A phenylalanine sits midway along a helix of this target, with acidic residues a turn away on either side and a short strand nearby. The target is a HicB-like antitoxin domain-containing protein from the Patescibacteria group, and the binder is a 114-residue nanobody.

Target sequence, possibly one domain of the full protein: MNKKKILNYLIIIEPDERTGTDEPCFSVYCPILGLADSGDTIEEAMANMTELIKFHLESLSKEGEPIPIEKPEKGIIGTLQVPLPKLAKLIPA

Starting nanobody: QVQLQESGGGLVQAGGSLRLSCAASGSISSDDIMGWYRQAPGKQREFVAISGENHTSYAGSVKGRFTISRDNAKNTVYLQMNSLEPEDTAVYYCNVKYEGDIYWGQGTQVTVSA

The two are predicted to dock like this:
């Protein structure tokens, strides 16, 4: 019995706006593969990125290029809540 | 069985434009993903753009400068490259996913001089 292998890739999804229309959308980025995509919903952005990653990995494999993979011990992505200082000036990054 | 034929490469000065074409043989449909990759000497082949049925995607380094488009009646995908930079110098390859397999073209050289 052959064991199927599944690869896991970290993606970062951010709210965004479409150029020209300012309609809300979501951007999605896969850092280790250097891939970007978008969608009208989070679900659509994830689906589009999934299809892009599948196509990309198949294309690299067909050409014999090495496939980058995530290293599990590299770290954890999380968020922290900190108090807003008095009189703070905030700037979008 | 699909054969892909790229054309439109050449030498251009920085800031210039080129349009690449990739014609596919066979019964490619609008559902078949077609894409562009590029490979500079000594580097791995890297993603540039794809066109699926209702969606296009671009590498971050080319977004806003390059546009992929498609003429399904001609089984042809295009890459309009504007604001070219010397870092865009590479062999550009077309590919397609057809009936579960990936087919690659032979490549066309793009050289951007300073």
């Amino acid at each position: 019995m052959n064991k199927k292998k599944i690869l896991n890739y970290l993606i970062i999804i951010e709210p965004d706006e479409r150029t020209g229309t300012d309609e809300p959308c979501f951007s999605v980025y896969c850092p280790i593969l250097g891939l970007a995509d978008s969608g009208d919903t989070i679900e659509e952005a994830m689906a589009n990125m999934t299809e892009l990653i599948k196509f990309h990995l198949e294309s690299l494999s067909k050409e014999g290029e090495p496939i980058p993979i995530e290293k599990p011990e590299k770290g954890i992505i999380g968020t922290l809540q900190v108090p807003l200082p008095k009189l703070a000036k905030l700037i979008p990054a | 069985q699909v054969q892909l034929q790229e054309s439109g490469g050449g030498l251009v000065q920085a800031g210039g434009s080129l349009r690449l074409s990739c014609a596919a043989s066979g019964s490619i449909s609008s559902d078949d993903i077609m894409g562009w990759y590029r490979q500079a000497p000594g580097k791995q082949r890297e993603f540039v753009a794809i066109s699926g049925e209702n969606h296009t995607s671009y590498a971050g380094s080319v977004k806003g400068r390059f546009t992929i488009s498609r003429d399904n009646a001609k089984n042809t995908v295009y890459l309009q490259m504007n604001s070219l930079e010397p870092e865009d110098t590479a062999v550009y390859y077309c590919n397609v996913k057809y009936e579960g397999d990936i087919y690659w073209g032979q490549g066309t050289q793009v050289t951007v001089s300073a």

That phenylalanine is the target's Phe55. In the starting design, the nanobody meets it with Ile33 from CDR1, Ile50 from CDR2, and Asn95, Lys97 and Ile102 from CDR3. CDR2 also reaches the target's Asp37 on the strand, while framework residues lie against the helix and the loop beyond it. Numbering is sequential along each chain and follows no antibody scheme.

Every structure here is a computer model, and every effect on binding is predicted from those models, not measured. Each candidate is made from the working design, the best so far, and compared with it.

## Candidate 1: two positions in CDR3

V96N+I102L is predicted to bind far worse, and yields no reliable model of the complex. The nanobody's Val96 only grazes the target's Phe55, whereas Ile102 rests against Phe55, Glu58, Ser59 and Lys62. Leucine's different branching may fit that surface poorly, or asparagine may unsettle the loop; the pair cannot be separated.

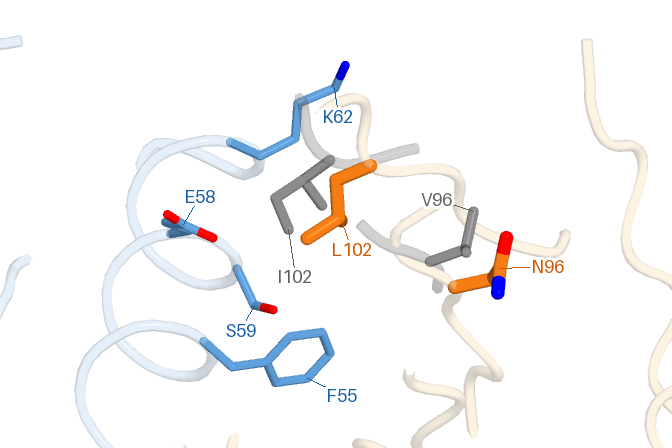
V96N+I102L near the target's Phe55, Glu58, Ser59 and Lys62, with old side chains in gray, new ones in orange and target residues in blue. In every panel, a dashed line is a polar contact in that particular model; the text goes by what most predictions agree on, which may be fewer bonds.

## Candidate 2: threonine at 35

G35T is predicted to be severely damaging on its own. Gly35, in the nanobody's CDR1, makes only glancing contact with the target's Phe55, and the threonine variant has no dependable binding pose. Glycine may be useful here because its lack of a side chain leaves room for the ring.

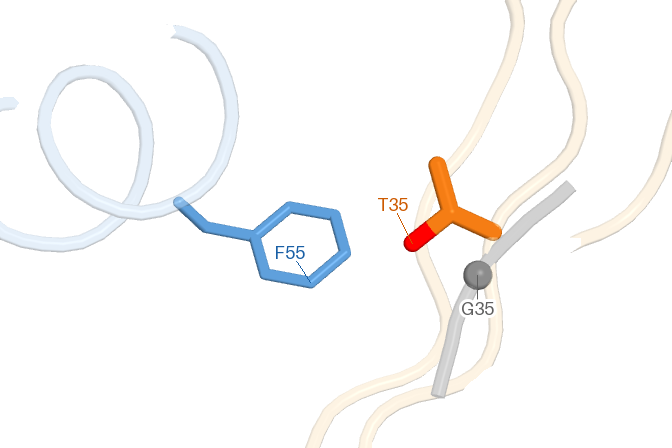
G35T beside the target's Phe55.

## Candidate 3: threonine at 97

K97T ranks much lower, with no convincing placement on the target. The nanobody's Lys97 does double duty in CDR3: it lies against the target's Phe55 and forms a salt bridge with Glu58. Short, neutral threonine probably cannot replace either the long hydrocarbon stem or the charged tip.

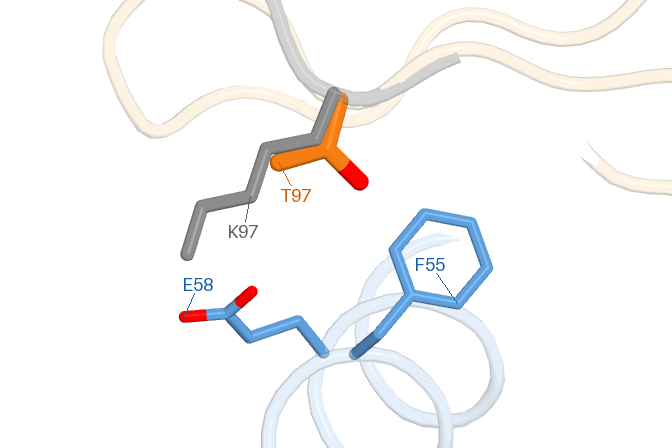
K97T, overlaid on the earlier design's pose, with the target's Phe55 and Glu58.

## Candidate 4: three substitutions in CDR1 and CDR2

S29A+T56N+S57A is predicted to improve binding and becomes the working design. The nanobody's position 29 has no consistent target contact before or after, and position 56 just brushes the target's Asp37 either way.

The clearest change is at 57, where serine hydrogen-bonds to Asp37 and touches the target's Leu52, while alanine simply packs against Asp37. The nanobody's His55 also stops packing on Asp37, though it keeps its hydrogen bond there. These contacts do not explain the gain, and no single substitution can take the credit.

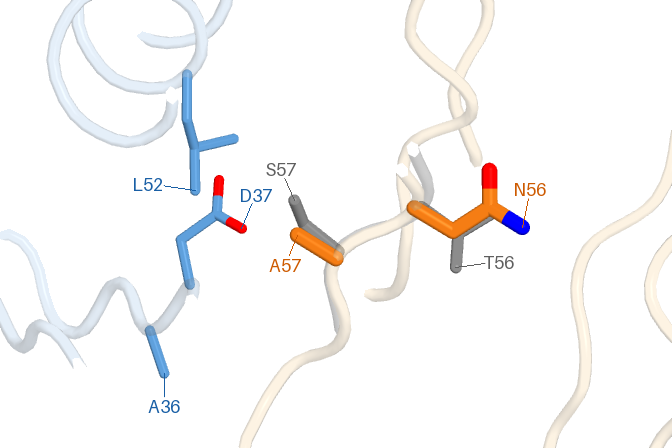
T56N and S57A near the target's Ala36, Asp37 and Leu52.

## Candidate 5: tyrosine at 34

M34Y is predicted to be tolerated, ranking about level with the working design, and is not kept. Met34 in the nanobody's CDR1 has no regular contact with the target, and tyrosine only skims Phe55. The nanobody's His55 picks up a hydrogen bond to the target's Glu51, with no evident net benefit.

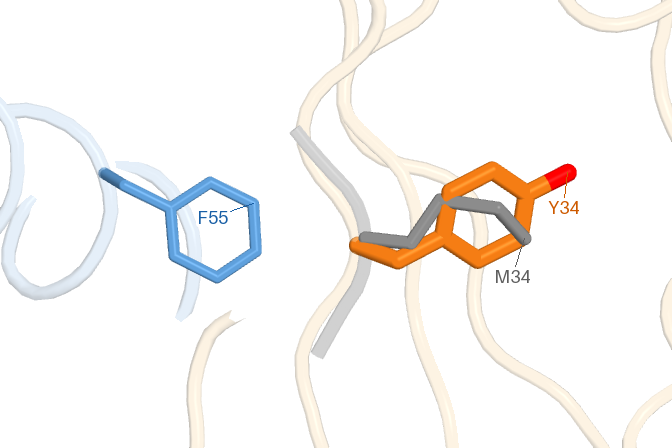
M34Y with the target's Phe55.

## Candidate 6: methionine at 35, tryptophan at 58

G35M+Y58W is predicted to impair binding greatly, leaving no trustworthy pose. The nanobody's Gly35 sits at the edge of the target's Phe55, and its Tyr58, in CDR2, lightly touches the target's Ala36. Both replacements add bulk. Crowding at 35 would agree with the threonine result, although the tryptophan may contribute too.

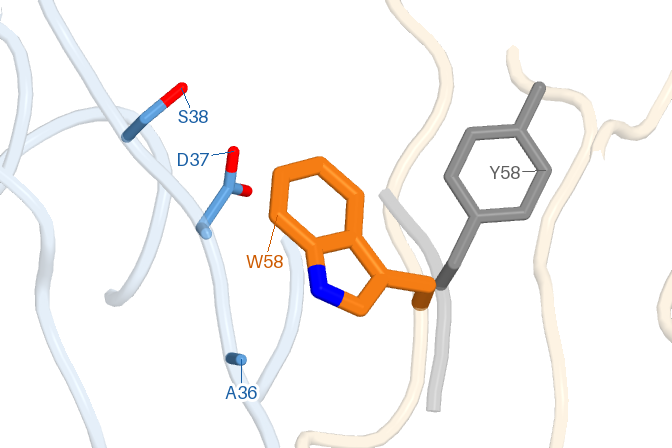
Y58W near the target's Ala36, Asp37 and Ser38.

## Candidate 7: tyrosine at 35, aspartate at 102

G35Y+I102D also ranks far lower, and the position of the bound nanobody becomes uncertain. Tyrosine puts a large ring where glycine had no side chain. Aspartate replaces the nonpolar Ile102 with a negative charge at a spot bordering the target's Phe55 and Glu58. Either could plausibly disrupt the fit.

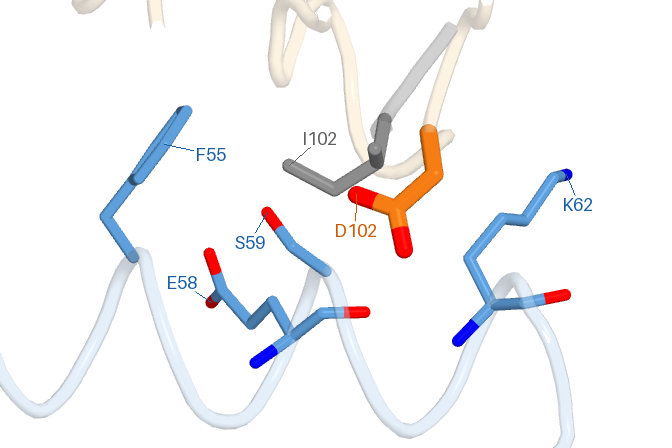
I102D, superimposed on the earlier design's pose, with the target's Phe55, Glu58, Ser59 and Lys62.

## Candidate 8: asparagine at 57

A57N is predicted to bind worse, so alanine stays. Where Ala57 packs against the target's Asp37, asparagine lies against Leu35 and Ala36 and hydrogen-bonds to the Ala36 backbone. Elsewhere, the nanobody's Lys97 comes close to the target's Lys54, pairing two positive charges. The larger side chain may shift the nanobody enough to outweigh its new hydrogen bond.

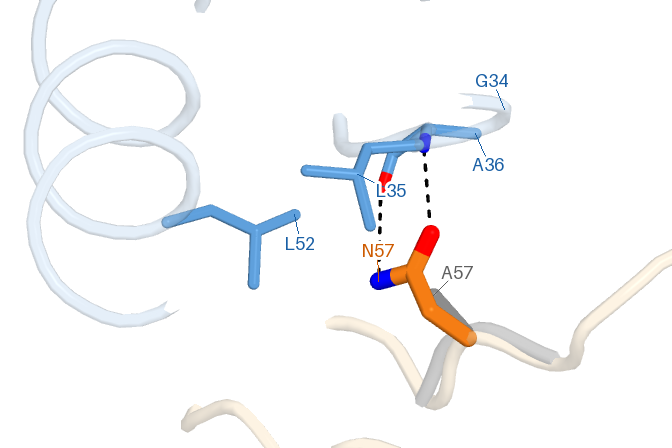
A57N near the target's Gly34, Leu35, Ala36 and Leu52, with the old binder laid onto the new pose.

## Candidate 9: asparagine at 101

D101N ranks lower than the working design. Asp101 in the nanobody's CDR3 forms a salt bridge with the target's Lys62, while asparagine makes no lasting target contact. Since the two side chains are nearly the same size and shape, the missing negative charge is the likely cause.

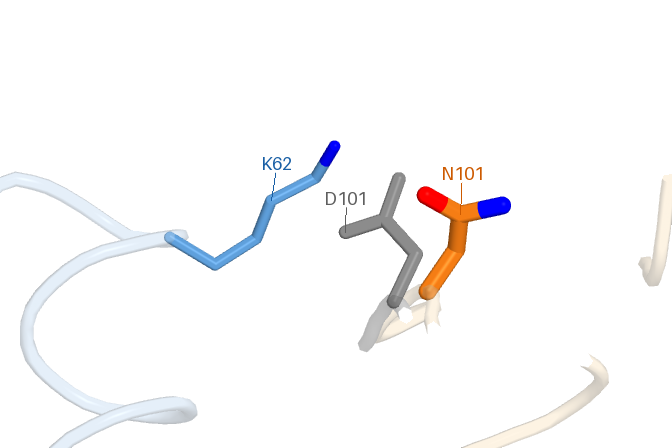
D101N with the target's Lys62.

## Candidate 10: aspartate at 95, arginine at 97

N95D+K97R is predicted to be highly damaging, and no credible complex emerges. The nanobody's Asn95 packs against the target's Phe55 and hydrogen-bonds to Ser59, while Lys97 pairs with Glu58. Aspartate may be costly to bury beside the ring, and arginine, though still positive, has a broader tip that may not fit. Their separate effects are unknown.

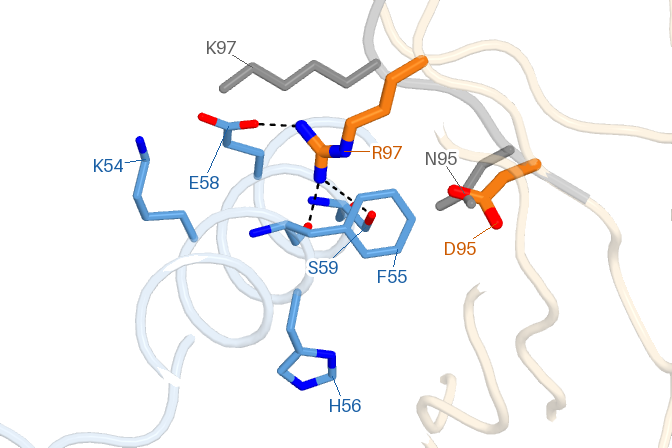
N95D+K97R among the target's Lys54, Phe55, His56, Glu58 and Ser59.

## Candidate 11: leucine at 95

With N95L, the nanobody is predicted to bind much worse and has no well-defined pose. Leucine might seem a natural neighbor for the target's Phe55, but it cannot reproduce Asn95's hydrogen bond to Ser59. The position appears to need a compact polar group as well as contact with the ring.

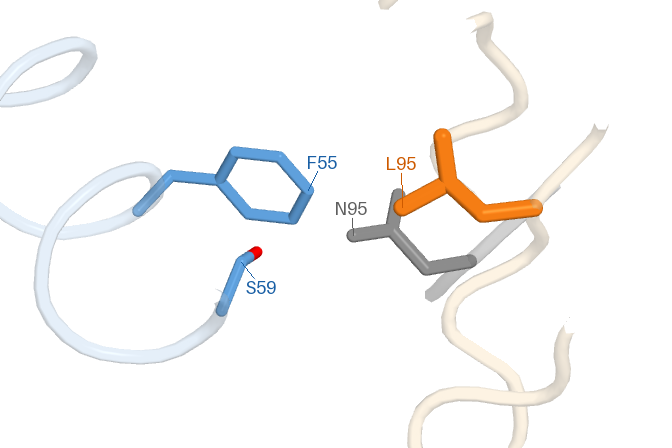
N95L beside the target's Phe55 and Ser59.

## Candidate 12: asparagine at 33, serine at 55

I33N+H55S ranks well below the working design, a large drop with no reliable docking arrangement. The nanobody's Ile33 covers part of the target's Phe55, and its His55 hydrogen-bonds to the target's Asp37 and packs against Asn48. Asparagine offers less nonpolar surface and serine has less reach, so both patches may suffer.

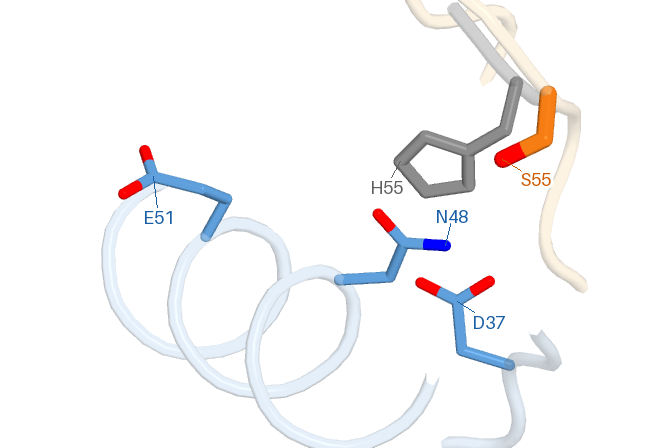
H55S near the target's Asp37, Asn48 and Glu51.

## Candidate 13: polar residues at 33, 35 and 102

I33S+G35D+I102S is predicted to impair binding severely, again without a dependable pose. All three nanobody positions border the target's Phe55, the isoleucines packing against it and the glycine scarcely in contact. Two serines and an aspartate probably make those surroundings too polar for an aromatic ring, though the blame cannot be apportioned.

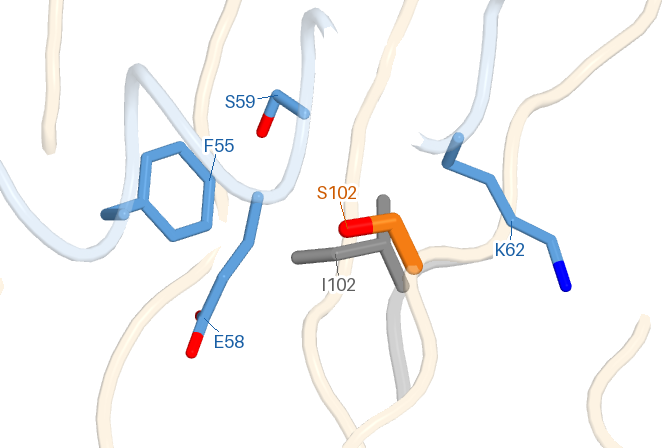
I102S, placed on the earlier design's pose, with the target's Phe55, Glu58, Ser59 and Lys62.

## Candidate 14: arginine at 55

H55R is predicted to bind better and is carried forward. In place of histidine's hydrogen bond to the target's Asp37, arginine forms salt bridges with both Asp37 and Glu51. It keeps the packing against Asn48 and adds a hydrogen bond to that residue's backbone.

A long, positive side chain seems well suited to spanning the acidic groups of strand and helix. The predicted gain comes even though the nanobody's Glu53 now lies near the similarly charged Glu51 of the target.

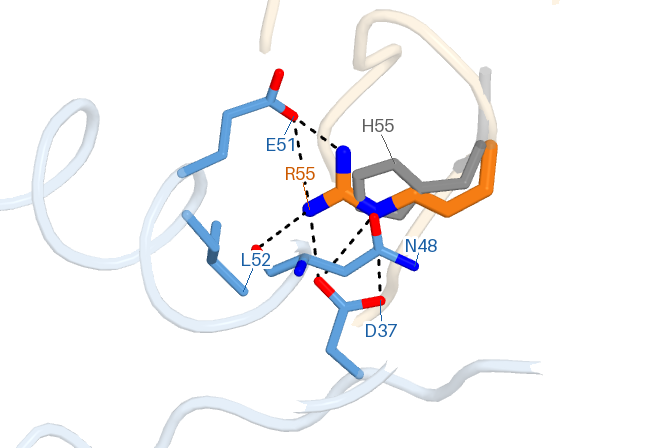
H55R among the target's Asp37, Asn48, Glu51 and Leu52.

## Candidate 15: aspartates at 33 and 95

I33D+N95D is predicted to bind far worse. The nanobody's Ile33 packs against the target's Glu51 and Phe55, while Asp33 retains only Phe55. Asp95 preserves asparagine's contact with Phe55 and its hydrogen bond to Ser59. Elsewhere, the nanobody's Arg55 loses its salt bridge to Glu51, and its Glu53 is no longer close to that residue.

With much of the contact pattern intact, charge is a likely culprit: both new carboxylates sit against an aromatic ring on an already acidic stretch of helix.

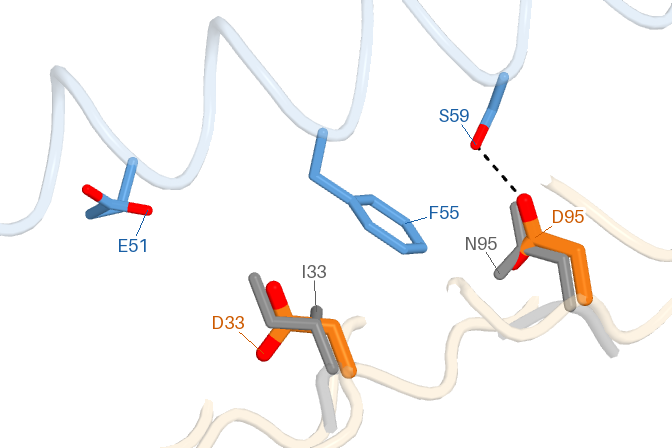
I33D+N95D near the target's Glu51, Phe55 and Ser59.

## Candidate 16: alanine at 52, arginine at 54

G52A+N54R is predicted to be advantageous and becomes the working design. Neither CDR2 position does much directly: 52 grazes the target's Glu51 before and after, and 54 has no steady partner in either form.

Around them, the nanobody's Arg55 gains packing against the target's Asp37, its Glu53 is no longer near Glu51, and its Tyr37 stops packing on Ser59. A subtly reshaped loop or the added positive charge could account for the gain, but neither substitution is tested alone.

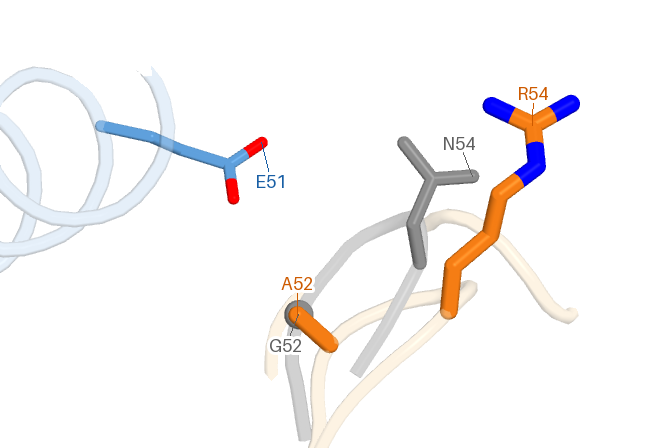
G52A+N54R with the target's Glu51.

## Candidate 17: glycine and two arginines in CDR3

V96G+D101R+I102R ranks far lower and gives no convincing bound structure. Arginine at 101 would turn the salt bridge with the target's Lys62 into a meeting of like charges. Arginine at 102 replaces the isoleucine that packs beside the same lysine, and glycine at 96 may loosen the loop. Any of these could contribute.

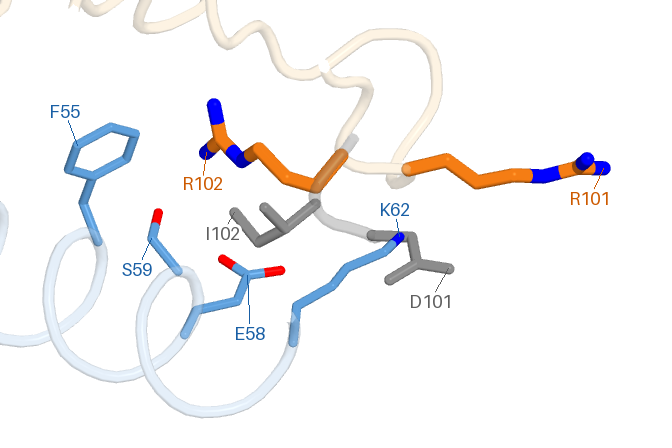
D101R and I102R near the target's Phe55, Glu58, Ser59 and Lys62.

## Candidate 18: tyrosine at 55, leucines at 58 and 102

R55Y+Y58L+I102L is predicted to be very damaging, with the pose left unresolved. Tyrosine cannot supply Arg55's salt bridges to the target's Asp37 and Glu51. The leucines replace Tyr58, marginally in touch with the target's Ala36, and Ile102, seated against the helix. Losing arginine is a plausible cause, but I102L appears in another poorly ranked candidate and may share responsibility.

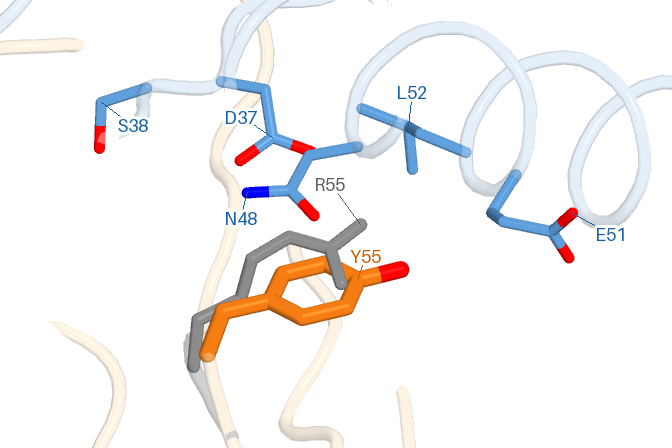
R55Y near the target's Asp37, Ser38, Asn48, Glu51 and Leu52.

## What this target wants

The best design overall is candidate 16, which carries S29A+G52A+N54R+H55R+T56N+S57A. It is predicted to bind far better than the starting nanobody, with moderate confidence in the modelled interface.

Final nanobody: QVQLQESGGGLVQAGGSLRLSCAASGSIASDDIMGWYRQAPGKQREFVAISAERRNAYAGSVKGRFTISRDNAKNTVYLQMNSLEPEDTAVYYCNVKYEGDIYWGQGTQVTVSA

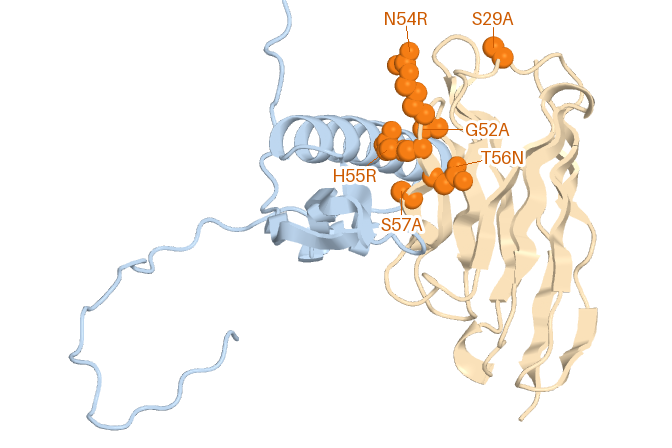
The whole final complex, with the target in pale blue, the binder in pale orange and side chains that differ from the start as orange spheres.

Around the target's Phe55, the predictions favor keeping the nanobody's close-fitting set of residues: glycine at 35, neutral, polar asparagine at 95 to reach Ser59, and isoleucines at 33 and 102, although those two are only ever changed alongside others. Beyond the ring, they favor complementary charges, with Lys97 facing the target's Glu58, Asp101 facing Lys62, and Arg55 spanning Asp37 and Glu51. At 57, small alanine is preferred to asparagine.

The nanobody's Ile50 and its framework residues Tyr37, Gln44, Arg45, Phe47 and Trp104 complete the modelled interface, including a salt bridge from Arg45 to the target's Glu63, but no candidate varies them.

The predictions argue against adding a side chain at 35, placing acidic or small polar replacements around Phe55, making position 95 nonpolar, or removing the charge at 97 or 101. They favor a binder that preserves the fit around the phenylalanine and meets the acidic patch beside CDR2 with a long, positive side chain.